Q: The target is the ribbon-helix-helix protein CopG domain-containing protein from Rhodococcus, possibly just one domain of it.

Target sequence: MPTAIATQLAEARTVRRLTNGEFIIAAIEATHDRLNDFIHPGGVVGGRLFKARGVGSTSPSKVPTTPVAYSLRASDFEVLDELKKDFAARSRSQLITAALTAHFQLENEKD

Starting minibinder: DEFIEFLRKFLQALRQRKGDDDEIVFEFGGQIWVIDYSGDPKAALEALAEQFSDEYIVNSDELAEEFRELDEEFDD

Computed backbone of the complex, before any changes:
């Protein structure tokens, strides 16, 4: 996970006295309608005959990353994996990073 | 000791990991634990230990801090 997002997660969830897993769930639910745009800013192709995928390789300059650990109930983990599949995310980390980015961006817009 | 069992679960999952997986997933304490893994087991363990402390030991740390503060008052 990009270190900047990991730092924001650690700070925000500590203030709210949430675990990483609890905050991640809240962020995904709050941003669900916007997630596709944050995961795939160029859009998605395929999905009928071929596996859906994001448009283009969105691997800009390498940013610093930090490992982030979380725990979920098994039912919540299943939902996370279904969302990864439904949004054609490359990884759980990509999905979660997009949700957190969207969440923190929306909070800044409420100023 | 619950932390030793947690480490054992992590190490078991790490040994079973395929070389191209970018996450380690294992079960402990009735939940599914996930850590993104870049081939650095020390960094992964540090992240897991931090989250484990927040979920399982945070109240114990708070109690230890409270006892330490009481001991300081009695020393005065």
């Amino acid at each position: 996970m990009p270190t900047a997002i990991a730092t924001q997660l650690a700070e925000a969830r500590t203030v709210r006295r949430l675990t990483n897993g609890e905050f991640i769930i809240a962020a995904i639910e709050a941003t669900h309608d916007r997630l596709n745009d944050f995961i795939h800013p160029g859009g998605v192709v395929g999905g009928r005959l071929f596996k859906a995928r994001g448009v283009g390789s969105t691997s800009p300059s390498k940013v610093p990353t930090t490992p982030v650990a979380y725990s979920l109930r098994a039912s919540d983990f299943e939902v996370l994996d279904e969302l990864k599949k439904d949004f054609a995310a490359r990884s759980r980390s990509q999905l979660i990073t997009a949700a957190l980015t969207a969440h923190f961006q929306l909070e800044n817009e409420k100023d | 000791d619950e932390f030793i069992e947690f480490l054992r679960k992590f190490l078991q999952a790490l040994r079973q990991r395929k070389g191209d997986d970018d996450e380690i997933v294992f079960e402990f304490g009735g939940q599914i634990w996930v850590i993104d893994y870049s081939g650095d087991p020390k960094a992964a363990l540090e992240a897991l230990a931090e989250q484990f402390s927040d979920e399982y030991i945070v109240n114990s740390d708070e109690l230890a801090e409270e006892f330490r503060e009481l001991d300081e008052e009695f020393d005065d």

A: All the structures and binding outcomes here are computed; none is measured.

Q: Does S38→N/A44→S/Q51→E in the binder favour binding or disfavour it?

A: Neither, the predictions suggest. On the binder's second helix, E51 keeps the old glutamine's contacts with target N20 and A69 and adds a salt bridge to target R13. Loop residue N38 reaches target P67, which S44 only grazes. Binder E55 loses target T19 and S71, perhaps cancelling the gains. The starting design remains the incumbent.

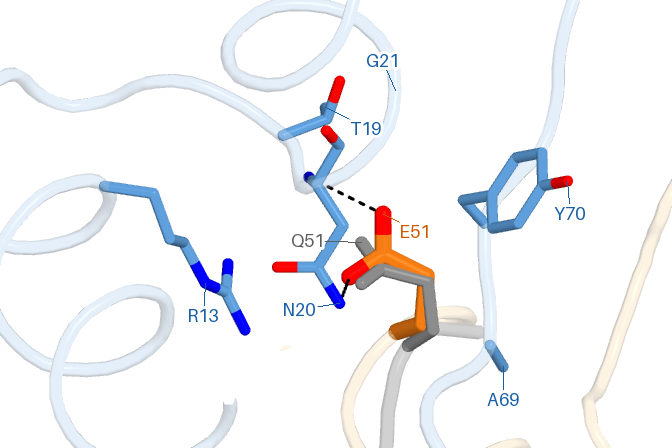
Q51→E beside target R13, N20 and A69, with the old side chain gray, the new one orange and target residues blue. These views use one predicted model apiece and draw its polar contacts as dashes; only those that persist from model to model count as bonds in the text.

Q: What's the likely effect of E23→Q/D36→E/E55→S?

A: Likely no real change in binding. On the binder's first strand, Q23 trades a salt bridge with target R92 for a hydrogen bond. On the second, the longer E36 adds a hydrogen bond to target S93, while the short S55 lets go of target T19 and S71.

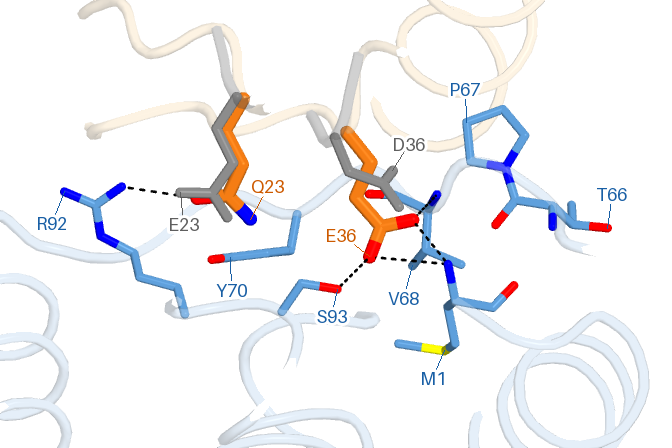
D36→E and E23→Q with target M1, P67, V68, R92 and S93.

Q: Relative to the incumbent, would V34→A/Q51→E be expected to raise or lower binding?

A: Neither; binding would likely be unchanged. A34, on the second strand, keeps valine's backbone hydrogen bond to target Y70 and its packing against target Y70 and F77. E51 again pairs with target R13, without an overall benefit.

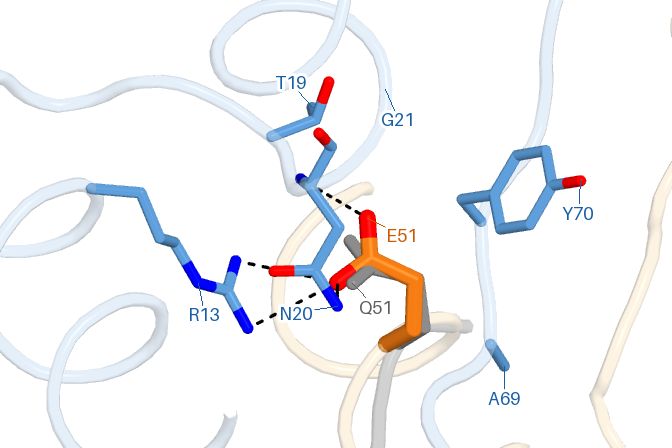
Q51→E near target R13, N20 and A69.

Q: True or false: the V34→A/E55→K variant would outperform the incumbent.

A: False, the two are predicted to tie. A34 again preserves valine's contacts. K55 loses target T19 but still hydrogen-bonds to target S71, whose hydroxyl can partner either charge.

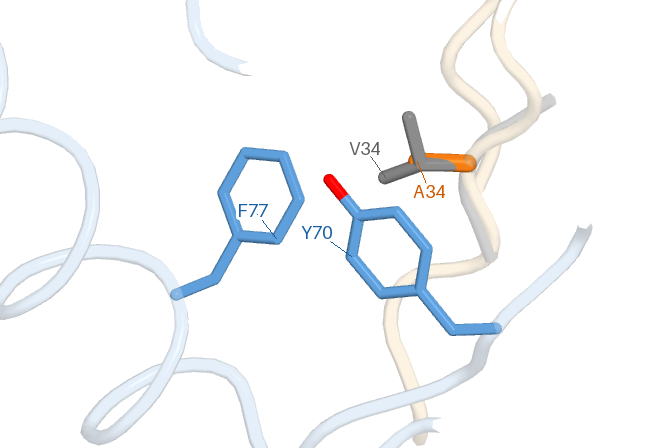
V34→A against target Y70 and F77.

Q: Does E55→D/E62→K weaken binding?

A: No, predicted binding looks unaffected. The shorter D55 loses target T19 and S71, suggesting those contacts are dispensable. Position 62, further along the helix, has no lasting target contact with either charge.

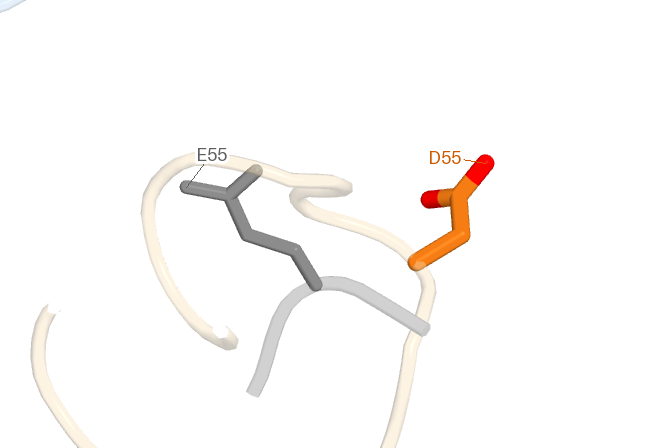
E55→D, with the old binder laid onto the new pose and no target residue near enough to draw.

Q: Does L48→K/D54→N/E62→Y favour binding or disfavour it?

A: It strongly disfavours it in the predictions. K48, on the second helix, loses leucine's packing against target A69, and neutral N54 loses the salt bridge to target R13. Y62 finds no partner. Either loss could matter, and this variant cannot separate them.

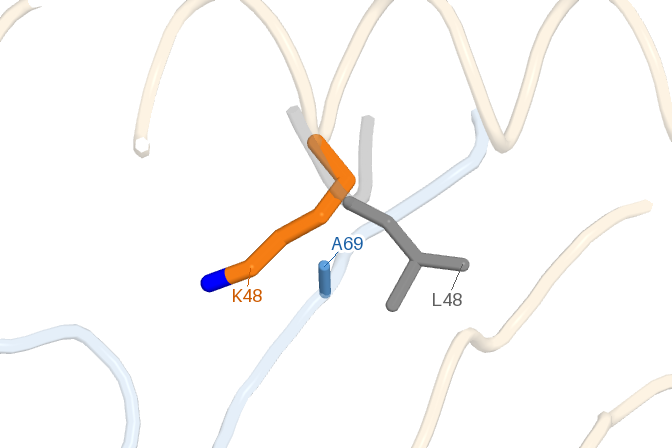
L48→K beside target A69.

Q: What's the likely effect of L48→E/E62→Q?

A: Likely a large loss in binding. E48 still touches target A69, but puts a charge against a methyl group. Binder I35 also loses target P67 and V68, as in the previous variant. With D54 intact and position 62 out of contact, the probable cause is replacing a hydrophobic leucine with a charged residue.

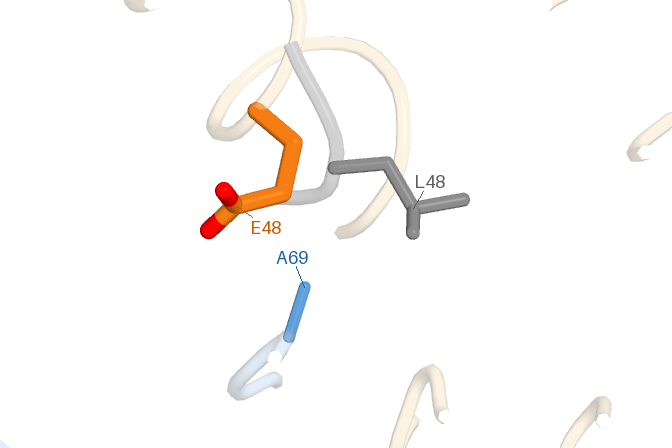
L48→E beside target A69.

Q: Would I35→V/E55→Q be expected to raise or lower binding?

A: Raise it, most likely, making this the new incumbent. V35, on the second strand, keeps target A69 but gives up P67 and V68, while Q55 keeps the hydrogen bond to target S71. Binder D36 gains a backbone-to-backbone hydrogen bond with target V68, and binder Q31 a hydrogen bond with target S71. The smaller valine may let the strands pair more closely, though neither substitution is tested alone.

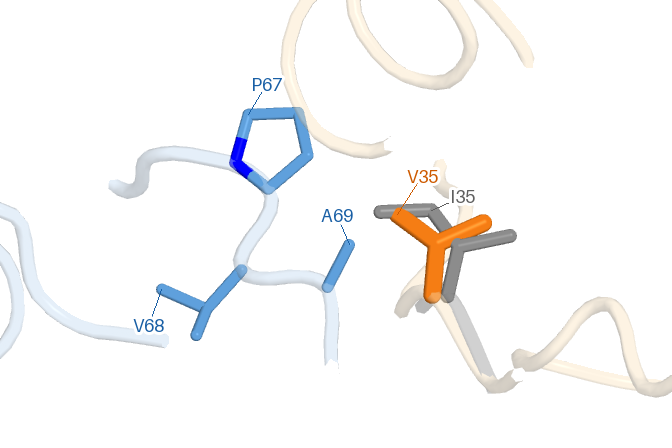
I35→V alongside target P67, V68 and A69.

Q: True or false: the G19→P/S38→N variant would outperform the incumbent.

A: False, a tie is predicted. Both positions lie in binder loops and had no lasting target contact. P19 still has none, and N38 only brushes target T65.

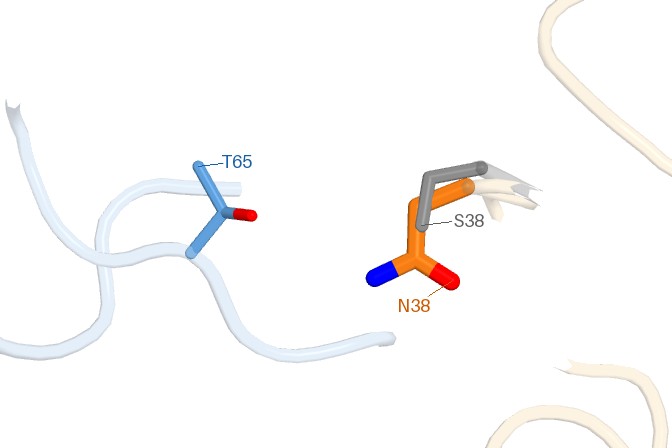
S38→N near target T65.

Q: Does L48→M/Q51→H weaken binding?

A: Yes, it is predicted to. M48 still packs against target A69, while H51 abandons target N20 for Y70 and S71. Losing N20 may cost something, or flexible methionine may fit less well than leucine. The drop is smaller than with charged residues at 48, consistent with a hydrophobic preference there.

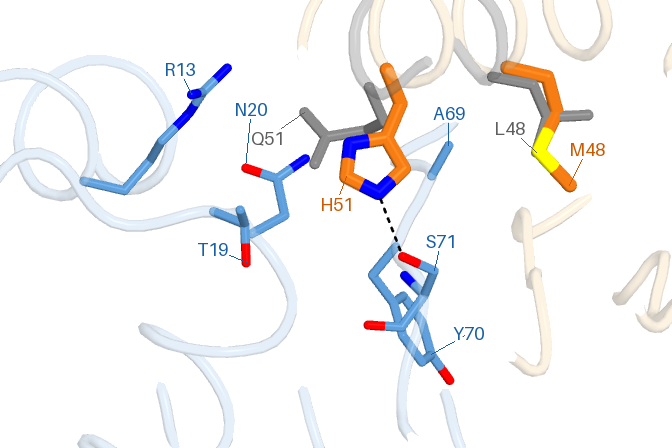
Q51→H and L48→M with target N20, A69, Y70 and S71.

Q: Does D22→E/E23→P/Q31→F favour binding or disfavour it?

A: The predictions disfavour it. P23 loses the salt bridge to target R92, and proline lacks the backbone NH that strands use for pairing. F31, on the second strand, adds packing against target R73 but cannot make glutamine's hydrogen bond to target S71. Loop residue E22 loses a faint contact with target S91.

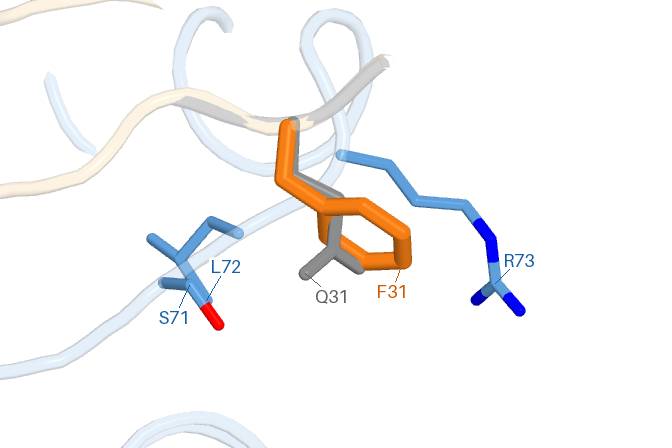
Q31→F against target S71, L72 and R73.

Q: What's the likely effect of W33→T/A47→L?

A: Likely a loss in binding. T33, on the second strand, replaces tryptophan's packing against target S71 with a hydrogen bond. L47 spreads from target P67 onto V68 and A69, while binder A43 and L48 lose their contacts with that stretch. The larger leucine may push the helix away, or the tryptophan's bulk may be missed.

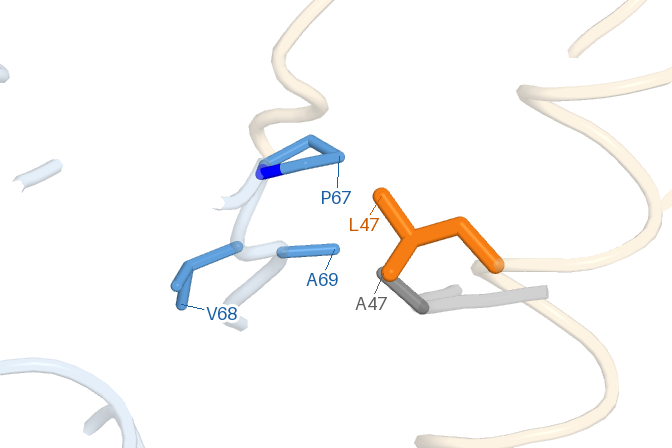
A47→L against target P67, V68 and A69.

Q: Would E23→P/Q31→F/Q51→E be expected to raise or lower binding?

A: Lower it, most likely. P23 and F31 again forfeit the salt bridge to target R92 and the hydrogen bond to target S71. E51 adds backbone contacts at target G21 and S71, but forms no bridge to R13. The recurring P23/F31 pair is the likelier culprit, with neither isolated.

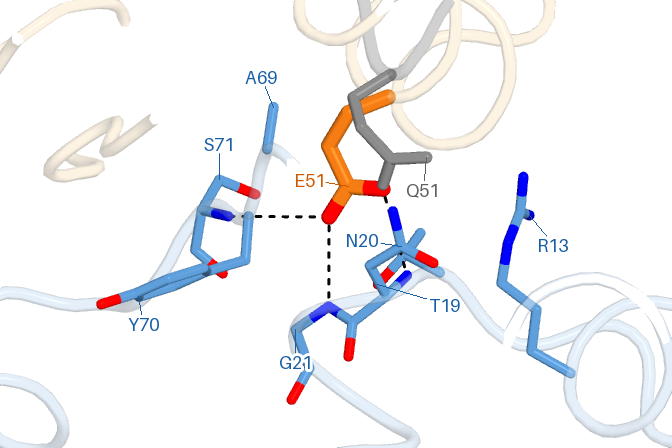
Q51→E among target N20, G21, A69 and S71.

Q: True or false: the Q31→R/I32→V variant would outperform the incumbent.

A: False, they are expected to tie. R31 still hydrogen-bonds to target S71. V32 retains isoleucine's backbone bond to target L72 and its packing against target A74 and F77. Keeping a polar residue beside a branched hydrophobic one seems sufficient.

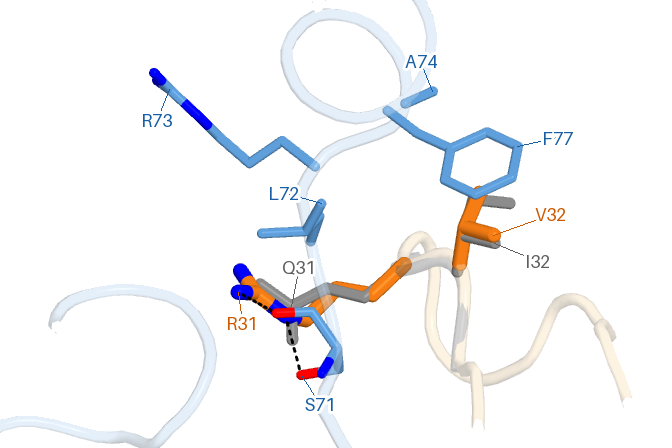
I32→V and Q31→R with target S71, L72, A74 and F77.

Q: Does Q31→E/I32→E/W33→N weaken binding?

A: Yes, severely in the predictions. No reliable bound arrangement emerges, so the new contacts are unknown. The original residues lay along target S71 and L72, with I32 against target A74 and F77. A charge on that hydrophobic patch is plausibly costly, as is losing the tryptophan.

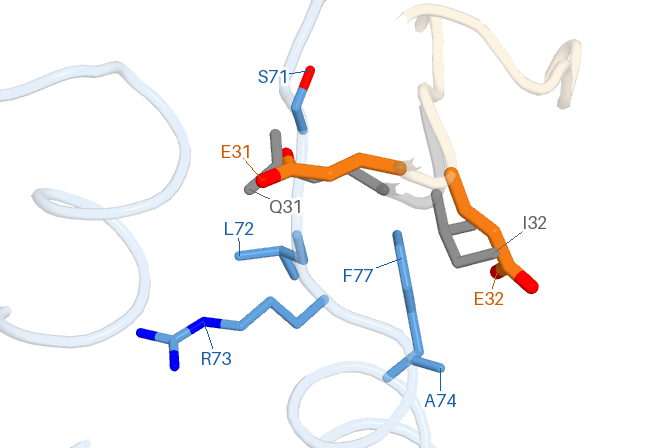
I32→E and Q31→E with target S71, L72, A74 and F77.

Q: Does D1→S/V34→A favour binding or disfavour it?

A: The predictions favour it, and it becomes the incumbent. Position 1 stays out of contact. A34 keeps target Y70 but leaves F77, which binder V25 now packs against. Binder E23 gains a hydrogen bond to target Y70, and binder D22 one to target S91. Alanine may make room for these neighbours, but earlier variants containing it only tied, so any benefit seems to depend on context.

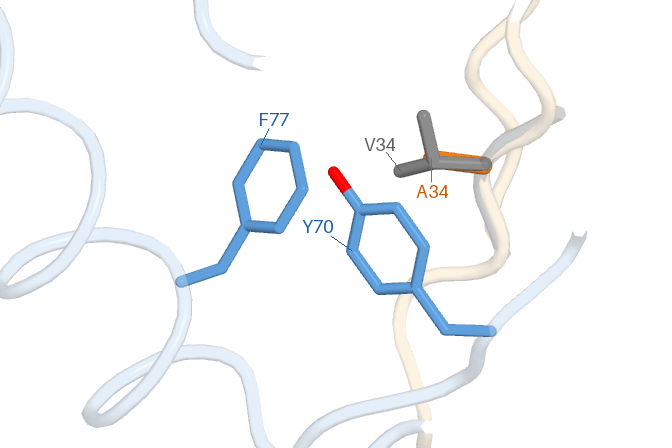
V34→A beside target Y70 and F77.

Q: What's the likely effect of D22→L/I32→F/W33→V?

A: Likely a large loss in binding, with no trustworthy complex to inspect. Leucine cannot make aspartate's side-chain hydrogen bond to target S91, phenylalanine may be too bulky beside target A74 and F77, and valine offers target S71 much less surface than tryptophan. Any of these could contribute.

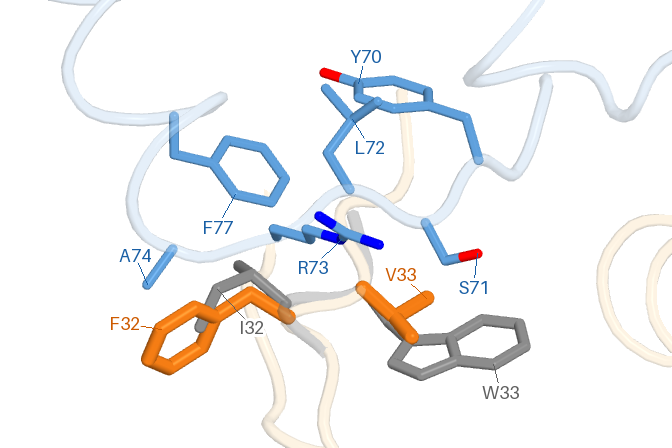
I32→F and W33→V with target S71, L72, A74 and F77.

Q: Would D22→E/Q51→E/D54→Y be expected to raise or lower binding?

A: Raise it, most likely, so all three substitutions are kept. Y54 gives up aspartate's salt bridge to target R13, but packs against target R13, T14 and L18 and hydrogen-bonds to the backbone of R13 and L18. E51 takes over the bridge, E22 adds packing to the hydrogen bond with target S91, and binder D61 pairs with target R17. Since earlier E51 variants brought no gain, its value here may lie in covering the charge while tyrosine adds surface.

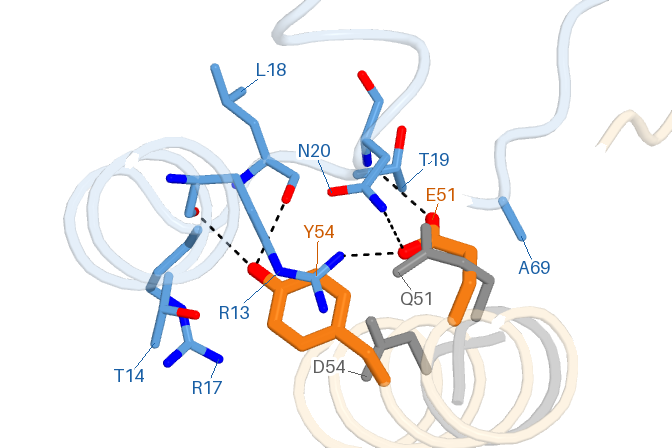
Q51→E and D54→Y with target R13, T14, L18 and N20.

Q: Which design is best overall?

A: That last variant, which is predicted to bind far better than the start. It carries D1→S/D22→E/V34→A/I35→V/Q51→E/D54→Y/E55→Q.

Final sequence: SEFIEFLRKFLQALRQRKGDDEEIVFEFGGQIWAVDYSGDPKAALEALAEEFSYQYIVNSDELAEEFRELDEEFDD

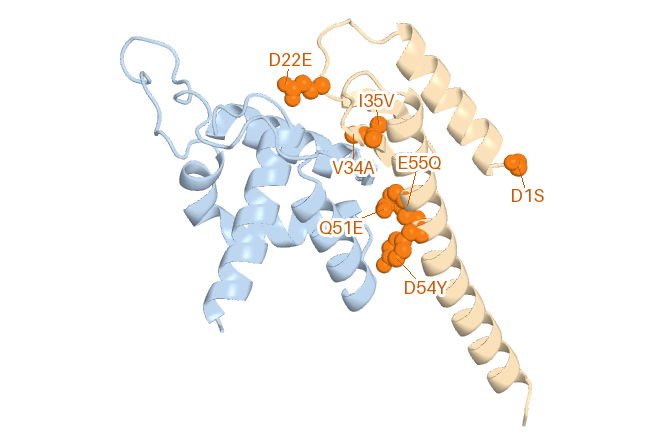
The whole final complex, with the target pale blue, the binder pale orange and side chains that differ from the start as orange spheres.

Q: What does this target want from a binder?

A: The predictions favour a strand, binder positions 31 to 36, paired with target V68 to L72. It does best with a hydrogen-bonding side chain at 31, isoleucine or valine at 32 against target A74 and F77, tryptophan at 33, and small hydrophobic residues at 34 and 35. Nearby, binder V25 covers target F77, and acids at 22 and 23 meet target S91 and R92.

On the helix, they favour alanine at 47 and leucine at 48 against target P67 to A69, plus glutamate at 51 together with tyrosine at 54 around target R13. Position 55 tolerates varied polar residues.

They most clearly disfavour a charge at 48. On evidence from combined substitutions only, they also argue against charged or aromatic residues at 32, shrinking 33, enlarging 47, and proline at 23 together with phenylalanine at 31.